Swapping residues in a nanobody that targets a DUF86 domain-containing protein

The target is a DUF86 domain-containing protein from Planctomycetota, and the binder is a nanobody. Residues in both are numbered straight along the chains shown.

Target sequence: MQPETRKFLYDVFQACEGLLEFTEGKNLADYKAELLLRSGVERQLMIIGEALSQAEKIDSNISNTISNIRQIVNLRNVIVHGYSTIENETIWGILQEHVPKLHEQVKILLGK
Starting binder sequence: EVQLVESGGGLVQAGGSLRLSCVASGITDDSPLQAWYRQPPGNERDWVATIISKRPRYADSVKGRFTVSRDNAKNTLYLQMNSLEPEDTATYYCWDLTDNIWGQGTLVTVSS

Predicted starting complex, target first:
């Protein structure tokens, strides 16, 4: 794995750990009520999408391990373009379904 | 390039059932991030349901009455609508969040 690819994957790993920490002990009602939590989550998802996009450009083989990479990269694009119609329930679902899997997949790629 | 076509809309009596289909043309992944929205006449577009991989999430107004599902072999997203009410009258749209593509919509009219 190229050093630059590893750096981007480490950025993804750190952002995933942040998301898990931010949401620990929280539920959907908390997420809908707390602007700071939503803002932090959106920021970390944007970091993840950008870092995965950059890593994939350098080393396209990471998509063999990170099965949902296209979904996560394109979610960043939806957030950035101001599609504020994406529902809190959908983002919360992504946090519950995709982020833990991504965290483990990147952990494997980094040899942790 | 992904294109989405909804079908199955029509006129149905209150208490009735209807199944909507959204056929995707083009190549989609095995774990799409797709949703149903609806736009009542003269109103804003409202979220109905999202499917994340195989796990559905629903708006409170439709929970227990509507079921979202996907047939990957047919590249088709379904919305089974039971116990329909006049308030469910709307144009129903499918949305592929991964590619940020909307269908053209299918009209559902629920009569008293």
């Amino acid at each position: 794995m190229q050093p630059e690819t590893r750096k981007f994957l480490y950025d993804v790993f750190q952002a995933c750990e942040g998301l898990l920490e931010f949401t620990e002990g929280k539920n959907l009602a908390d997420y809908k009520a707390e602007l700071l939590l939503r803002s932090g989550v959106e920021r970390q998802l944007m970091i993840i999408g950008e870092a995965l996009s950059q890593a994939e450009k350098i080393d396209s083989n990471i998509s063999n391990t990170i099965s949902n990479i296209r979904q996560i990269v394109n979610l960043r694009n939806v957030i950035v373009h101001g599609y504020s119609t994406i529902e809190n329930e959908t983002i919360w679902g992504i946090l519950q379904e995709h982020v833990p899997k991504l965290h483990e997949q990147v952990k494997i790629l980094l040899g942790k | 390039e992904v294109q989405l076509v909804e079908s199955g809309g029509g006129l149905v009596q209150a208490g009735g059932s209807l199944r909507l289909s959204c056929v995707a043309s083009g190549i989609t992944d095995d774990s799409p991030l797709q949703a149903w929205y609806r736009q009542p006449p003269g109103n804003e577009r409202d979220w109905v349901a999202t499917i994340i991989s195989k796990r559905p999430r629903y708006a409170d107004s439709v929970k227990g009455r509507f079921t979202v599902s996907r047939d990957n072999a047919k590249n088709t997203l379904y919305l089974q609508m039971n116990s329909l009410e006049p308030e469910d009258t709307a144009t129903y749209y499918c949305w592929d969040l991964t590619d940020n593509i909307w269908g053209q919509g299918t009209l559902v009219t629920v009569s008293s």

The structures and the verdicts on binding were all computed; nothing here was measured in a lab.

Trial 1 paired S53N, in the binder's CDR2 loop, with W95E, in CDR3. If both were introduced into the starting design, binding to the target was predicted to weaken. W95 had rested against the target's V78, while S53 only grazed H98. The model gave no trustworthy placement for the variant, so its new contacts can't be read. One likely reason is that W95E replaced a large aromatic side chain with a charged one beside a greasy valine. Neither swap was kept, so the starting design remained the parent, meaning the best design so far.

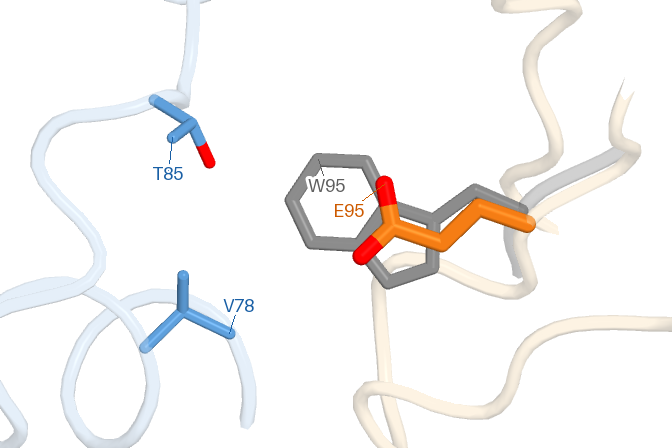
W95E laid onto the starting design's pose, with the old side chain in gray, the new one in orange and the target's V78 and T85 in blue. These views use one predicted model apiece and draw its polar contacts as dashes; the text follows the consensus of the predictions, so the two can differ.

Trial 2 made two swaps in CDR3, T98D and N100M. The binder bearing them was predicted to underperform the parent. T98 had touched the target's R70 and Q71, and its backbone had hydrogen-bonded to N74. N100 had hydrogen-bonded to the target's Y83. The variant's pose was again too uncertain to show what replaced those contacts. Methionine is poorly suited to hydrogen bonding, so losing the link to Y83 may have hurt, though the pair can't be separated. The parent stayed as it was.

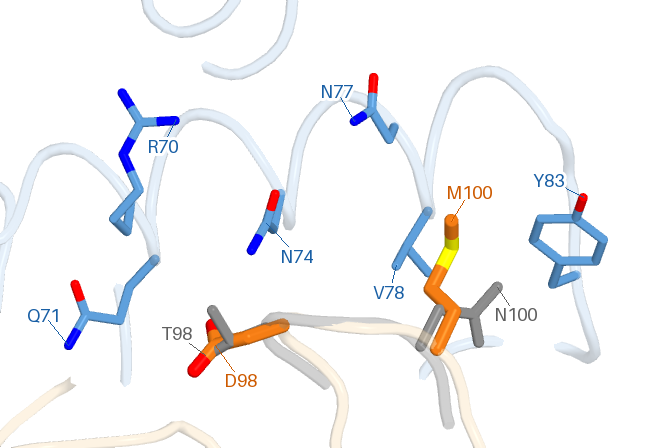
T98D and N100M in CDR3, with the target's R70, Q71, N74, N77, V78 and Y83.

Trial 3 joined D29S, in CDR1, with T50D, in CDR2. The prediction: a worse binder. In the parent, D29 hydrogen-bonded to the target's Q71, and T50 both touched T90 and hydrogen-bonded to it. No reliable pose came back for the variant. A possible reason is that D50 brought a negative charge to a side of the interface where the target already presents E89 and E97. Both swaps were dropped.

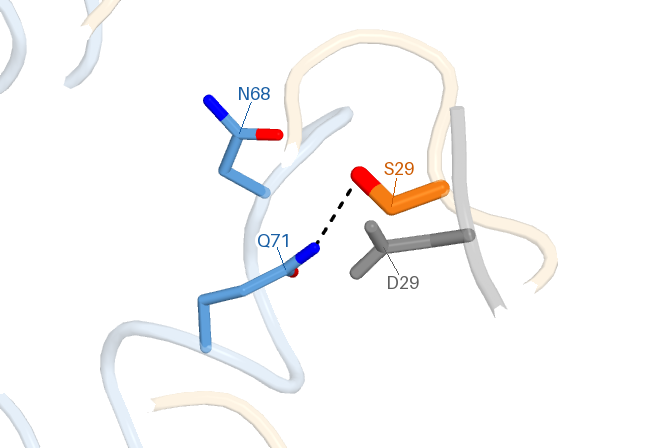
D29S in CDR1, near the target's N68 and Q71.

Trial 4 changed CDR1 twice, with D29E and S31P. The thing to know about this pair is that it was predicted to strengthen the interaction with the target. E29 lost D29's hydrogen bond to Q71 and held no lasting contact of its own. P31, through its backbone, now hydrogen-bonded to both N68 and Q71 of the target, where S31 had reached only Q71. In CDR3, the binder's L97 moved from the target's I86 to L75, and T98 gained a hydrogen bond to Q71. Proline stiffens a backbone, which may have helped steady the loop, but nothing here separates the two swaps. Both were carried forward into a new parent.

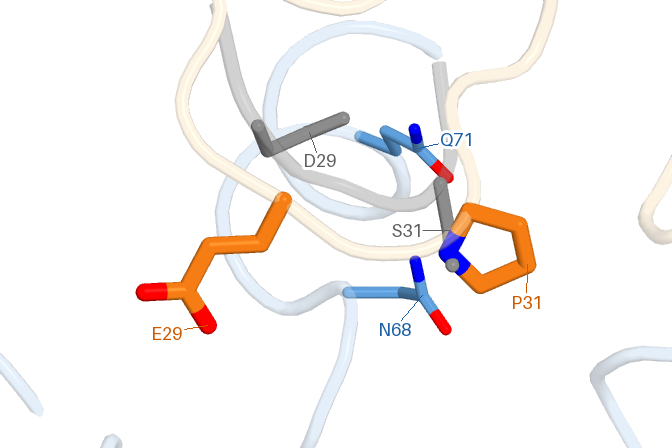
D29E and S31P in CDR1, with the target's N68 and Q71.

Trial 5 combined I52K, in CDR2, with N100Q, in CDR3. Given these swaps, predicted binding to the target dropped sharply. I52 had nestled against the target's G93, I94, E97 and H98, while N100 barely reached V78. The variant had no dependable pose. Lysine could in principle have paired with E97, but its charge probably sat badly where a greasy side chain had met I94. The parent from trial 4 stood.

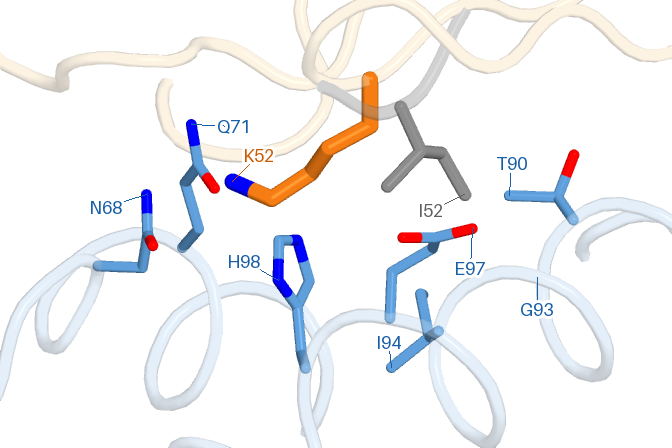
I52K laid onto the parent's pose, with the target's N68, Q71, T90, G93, I94, E97 and H98.

Trial 6 tested P32L, in CDR1, together with N100I, in CDR3. If the two were introduced into the binder, binding to the target was predicted to improve. P32 had hardly met the target; L32 lay against N68, Q71 and H98, with a backbone hydrogen bond to Q71. I100 settled against N74 and V78. The binder's E29 also found a role, its side chain hydrogen-bonding to the backbone of the target's N68. In exchange, P31 and T98 lost their hydrogen bonds to Q71. The larger greasy surface at both positions probably helped, in shares that can't be told apart. Both swaps joined the parent.

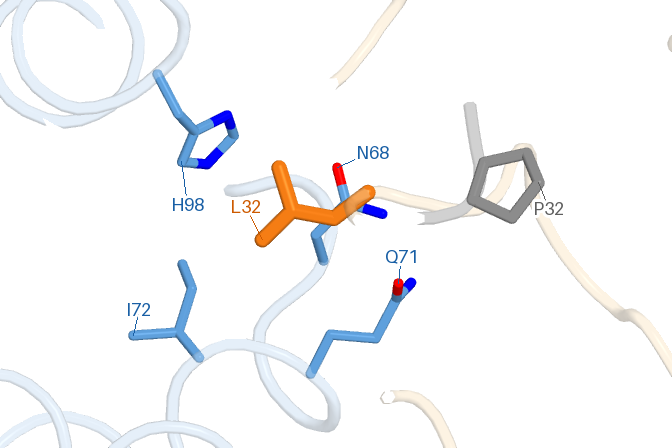
P32L in CDR1, with the target's N68, Q71, I72 and H98.

Trial 7 made two swaps in CDR2, T50M and I52V. The binder bearing them was predicted to fall far behind the parent. T50 had hydrogen-bonded to the target's T90, and I52 had touched T90, G93, I94 and E97. The variant's pose couldn't be trusted. Methionine is longer than threonine and may not have fitted at position 50, but the pair leaves the blame unsettled. Neither swap was kept.

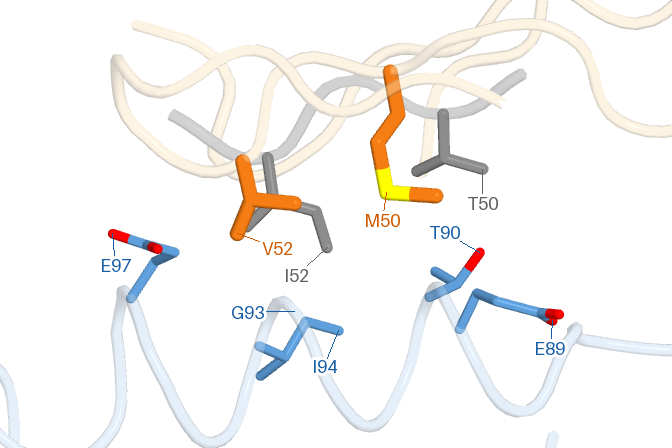
T50M and I52V in CDR2, with the target's E89, T90, G93, I94 and E97.

Trial 8 returned to I52V, this time alongside R57Y, also in CDR2. The prediction: a better binder. V52 kept I52's contacts with the target's G93, I94 and E97 and gave up only T90. R57 had formed a salt bridge with the target's E97; Y57 left it and spread over E89, W92 and G93 instead. The binder's L32 also gained contact with I94. Tyrosine's aromatic ring probably suited the neighboring W92, though the gain belongs to the pair. Both swaps were carried forward.

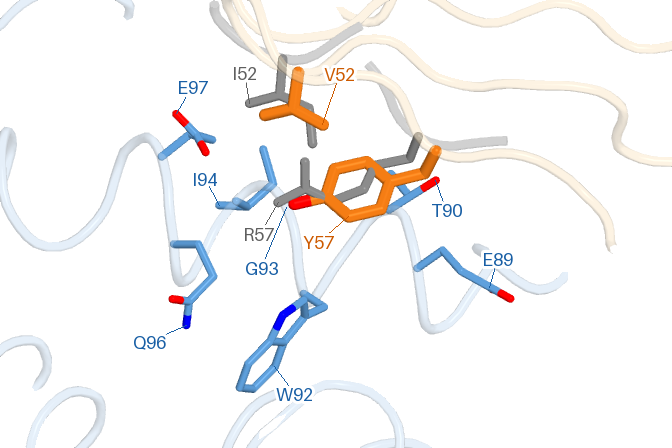
I52V and R57Y in CDR2, with the target's E89, T90, W92, G93, I94, Q96 and E97.

Trial 9 put isoleucine back with V52I and added S53G, next to it in CDR2. The thing to know about this pair is that it was predicted to weaken the interaction with the target. I52 regained T90 and kept V52's other contacts. S53 had only brushed E97, and G53 held nothing steadily. Elsewhere, the binder's L32 lost its touch on I94. That is a thin explanation, and the contacts don't offer a fuller one. The parent from trial 8 remained.

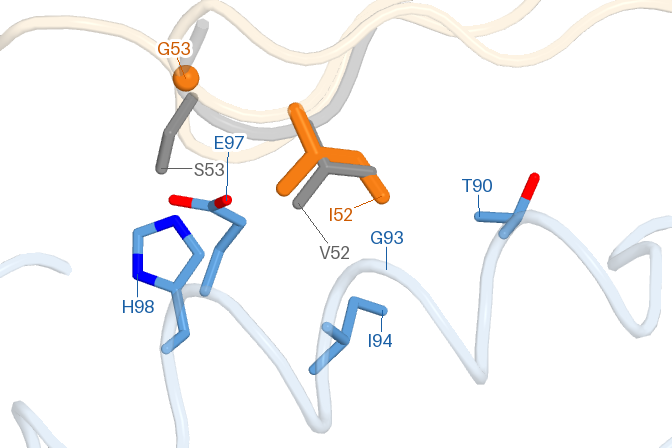
V52I and S53G in CDR2, with the target's T90, G93, I94, E97 and H98.

Trial 10 altered neighbors in CDR3, with L97V and T98D. Given these swaps, predicted binding to the target stayed about level. V97 still lay against the target's Q71, N74 and L75, but lost L97's backbone hydrogen bond to N74. D98 formed a salt bridge with the target's R70, just as the binder's D99 lost its own. One acid seems to have taken over from the other, which may be why little changed. The swaps were not adopted.

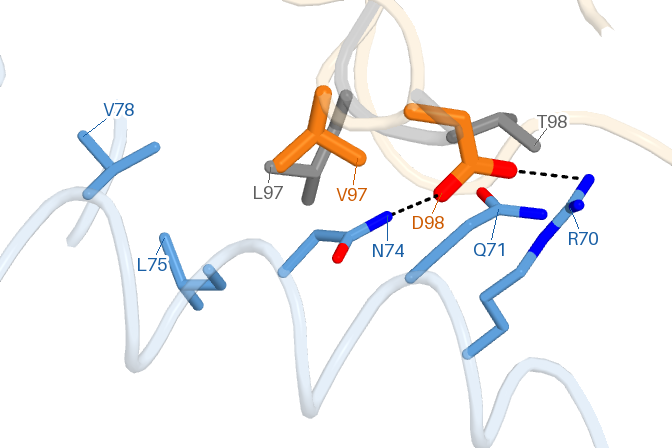
L97V and T98D in CDR3, with the target's R70, Q71, N74, L75 and V78.

Trial 11 shortened two CDR2 side chains, with T50A and Y57V. If both were introduced into the binder, binding to the target was predicted to stay about the same. A50 lost the hydrogen bond to T90 and scarcely touched it. V57 kept E89 but let go of W92 and G93. The binder's L32 and L33 both left I94, while V52 picked up T90 and R55 picked up Q96. Those losses look larger than the gains, so the contacts don't explain the even result. The parent was unchanged.

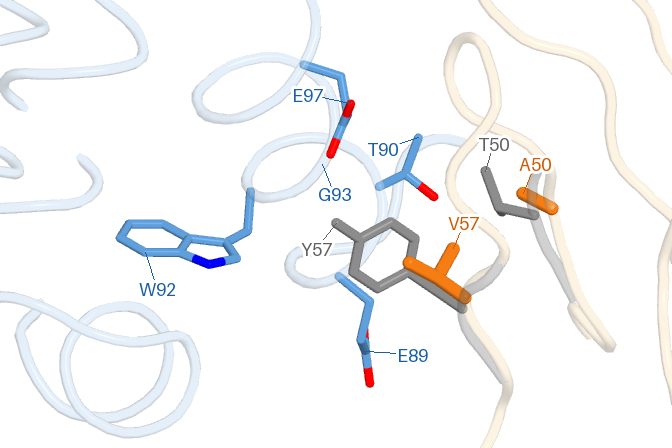
T50A and Y57V in CDR2, with the target's E89, T90, W92, G93 and E97.

Trial 12 introduced asparagine twice, as P31N in CDR1 and Y57N in CDR2. The binder bearing both was predicted to do worse than the parent. Residue 31 grazed the target's Q71 before and after. N57 kept E89 but lost W92 and G93, and the binder's L32 and L33 again left I94. V57 had given up the same contacts in a pair that held level, so asparagine's polarity may be the added problem, unless P31N was to blame. Neither swap went forward.

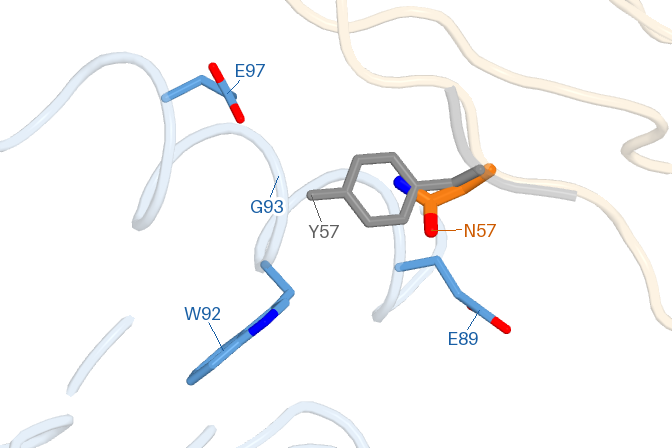
Y57N in CDR2, with the target's E89, W92, G93 and E97.

Trial 13 changed the end of CDR3, with D99Q and I100N. The prediction: a worse binder. D99 had formed a salt bridge with the target's R70; Q99 only skimmed N74. N100 lost I100's contact with N74 and kept just a light touch on V78. In CDR1, E29 and D30 lost their hydrogen bonds to N68, although D30, L32 and T98 found new ones. Glutamine has no charge to pair with R70, which probably counted against it. Both swaps were set aside.

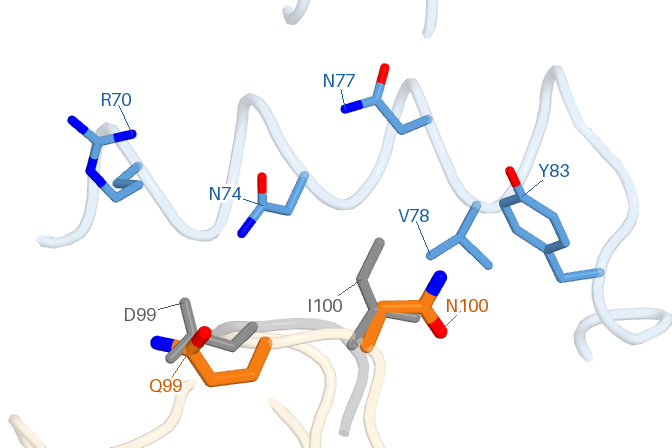
D99Q and I100N in CDR3, with the target's R70, N74, N77, V78 and Y83.

Trial 14 placed glutamate at two sites, S53E in CDR2 and D99E in CDR3. The thing to know about this pair is that it was predicted to leave the interaction with the target about where it was. E53 reached much further than S53, touching E97, hydrogen-bonding to H98 and forming a salt bridge with the target's K101. E99 still lay against R70, but without D99's salt bridge. The new charge pairing may have offset the lost one. The parent stayed in place.

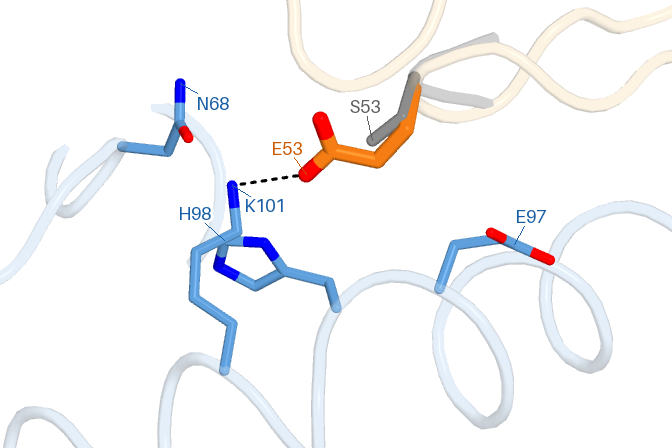
S53E in CDR2, with the target's N68, E97, H98 and K101.

Trial 15 matched L32F, in CDR1, with I100N, in CDR3. Given these swaps, predicted binding to the target stayed about level. F32 kept N68, Q71 and H98, exchanged I94 for I72, and moved its backbone hydrogen bond from Q71 to H98. N100 kept V78 but not N74, and the binder's E29 and D30 lost their hold on N68. Phenylalanine is also large and greasy, which may be why it could stand in for leucine. Neither swap was adopted.

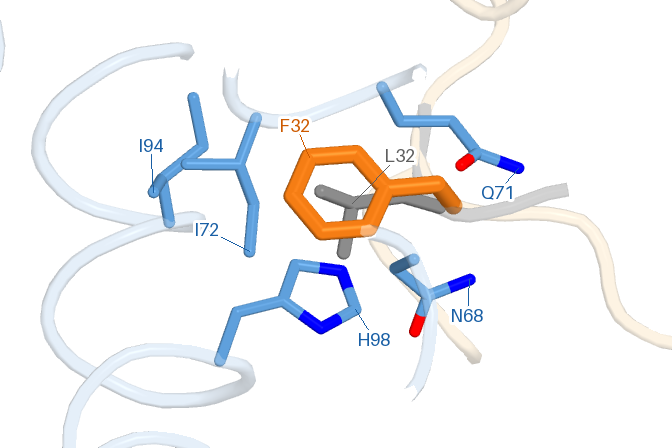
L32F in CDR1, with the target's N68, Q71, I72, I94 and H98.

Trial 16 made two CDR3 swaps, W95L and D99V. If both were introduced into the binder, binding to the target was predicted to weaken. W95 by now only grazed V78, and L95 held nothing steadily. V99 lost the salt bridge to the target's R70 and merely brushed N74. Valine carries no charge, so that loss is a plausible cause, though W95L may have contributed. The parent carried on unchanged.

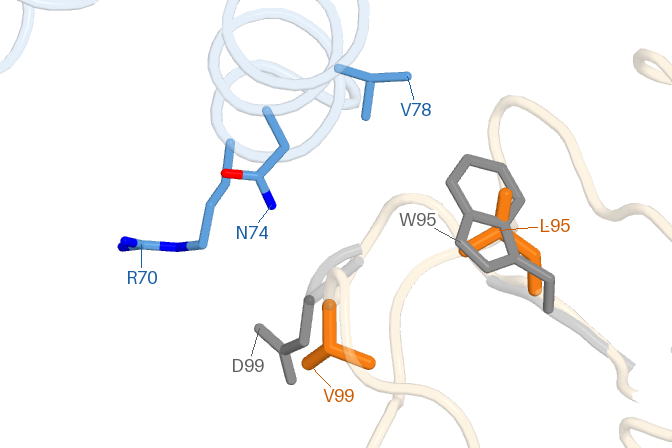
W95L and D99V in CDR3, with the target's R70, N74 and V78.

Trial 17 changed neighbors in CDR1, with E29Q and D30W. The binder bearing them was predicted to underperform the parent. Q29 lost E29's hydrogen bond to the backbone of the target's N68 and only skimmed N68 and Q71. At position 30, the backbone hydrogen bond shifted from N68 to Q71. Glutamine is close to glutamate in size but uncharged, so the charge may matter here; D30W clouds the reading. Both swaps were dropped.

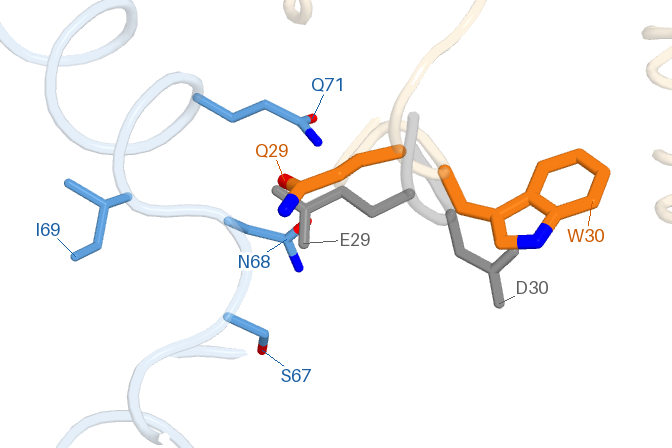
E29Q and D30W in CDR1, with the target's S67, N68, I69 and Q71.

Trial 18 paired E29Y, in CDR1, with L97R, in CDR3. The prediction: a much worse binder. E29 had held N68, and L97 had lain against the target's Q71, N74 and L75. The model offered no reliable pose for the variant. Arginine probably fitted poorly where a greasy leucine had met L75, and its positive charge came near the target's R70. E29Y may share the blame. The parent was kept.

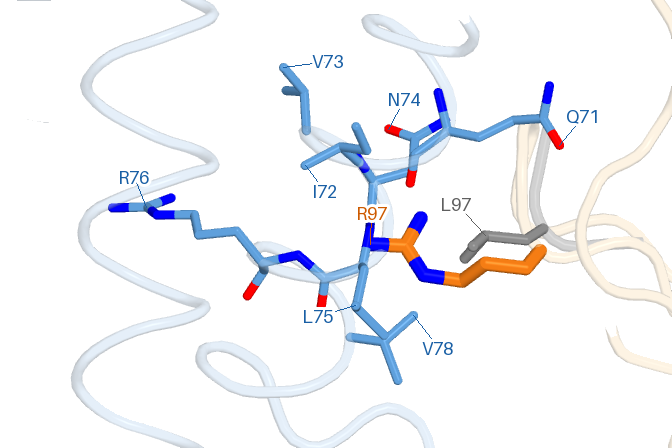
L97R laid onto the parent's pose, with the target's Q71, I72, V73, N74, L75, R76 and V78.

Trial 19 tried two close substitutes, D30N in CDR1 and Y57F in CDR2. The thing to know about this pair is that it was predicted to weaken the interaction with the target. N30 kept the backbone hydrogen bond to N68, and F57 kept E89, W92 and G93. The only listed loss was L32's contact with I94. The contacts therefore explain little, though D30N removed a charge and Y57F a hydroxyl. Neither swap was kept.

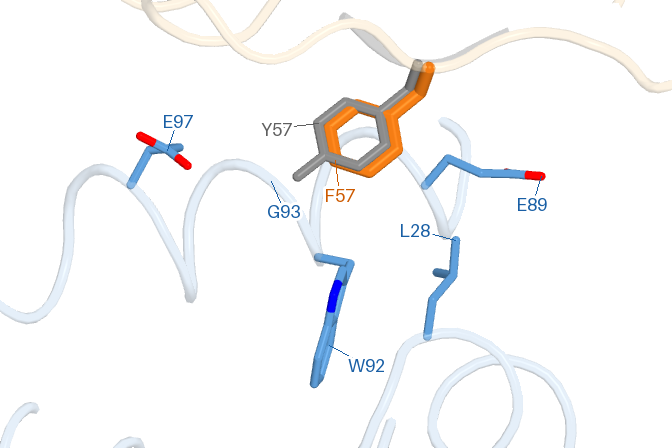
Y57F in CDR2, with the target's L28, E89, W92, G93 and E97.

The best design overall was the parent set in trial 8, carrying D29E, S31P, P32L, N100I, I52V and R57Y. It was predicted to bind far better than the starting design.

Final binder sequence: EVQLVESGGGLVQAGGSLRLSCVASGITEDPLLQAWYRQPPGNERDWVATIVSKRPYYADSVKGRFTVSRDNAKNTLYLQMNSLEPEDTATYYCWDLTDIIWGQGTLVTVSS

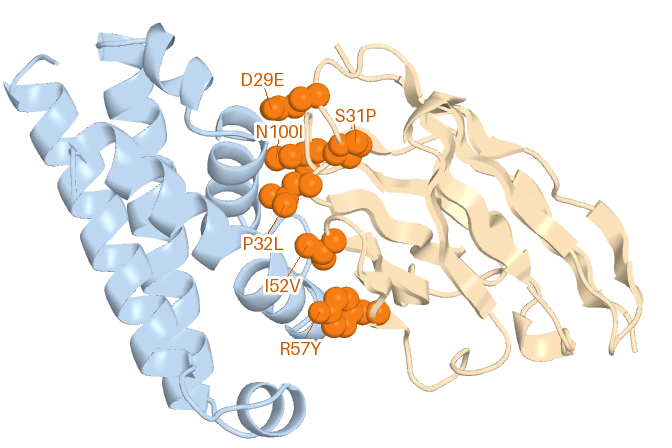
The whole final complex, target in pale blue and binder in pale orange, with the side chains that differ from the start as orange spheres.

What does this target want from a binder? The predictions favor a CDR1 loop that settles over N68 and Q71. Glutamate at position 29 is the best choice seen; serine, glutamine and tyrosine all came in losing pairs. Position 32 favors a large greasy side chain, with leucine preferred and phenylalanine a possible stand-in. Proline at 31 arrived in a winning pair, and aspartate at 30 is worth keeping, since both of its replacements were in weaker designs.

In CDR2, position 52 wants a compact greasy residue facing G93 and I94. Valine is in the best design, but it also appeared in a poor pair, so its partners matter. Lysine there is best avoided. Position 50 seems to want something small and uncharged: threonine works, alanine may, and aspartate and methionine are risky. Tyrosine at 57 suits the surface around E89, W92 and G93; valine may be tolerated, while asparagine looks less promising. R55 pairs with E97 and was never varied, so the sensible course is to leave it alone.

In CDR3, position 97 favors a greasy residue against L75, leucine or perhaps valine, and not arginine. Position 99 favors an acid near R70: the pairs with glutamine or valine there lost ground, while the one with glutamate held level. Isoleucine at 100 fits beside N74 and V78, though asparagine gave mixed results. Tryptophan at 95 is safest kept, despite its light contact in the final design.

Every trial changed two residues at once, so these preferences are leads rather than settled rules. The broad advice the predictions favor is to keep greasy side chains at 32, 52, 97 and 100, keep acids at 29 and 99, and avoid putting charge where the target offers a greasy surface.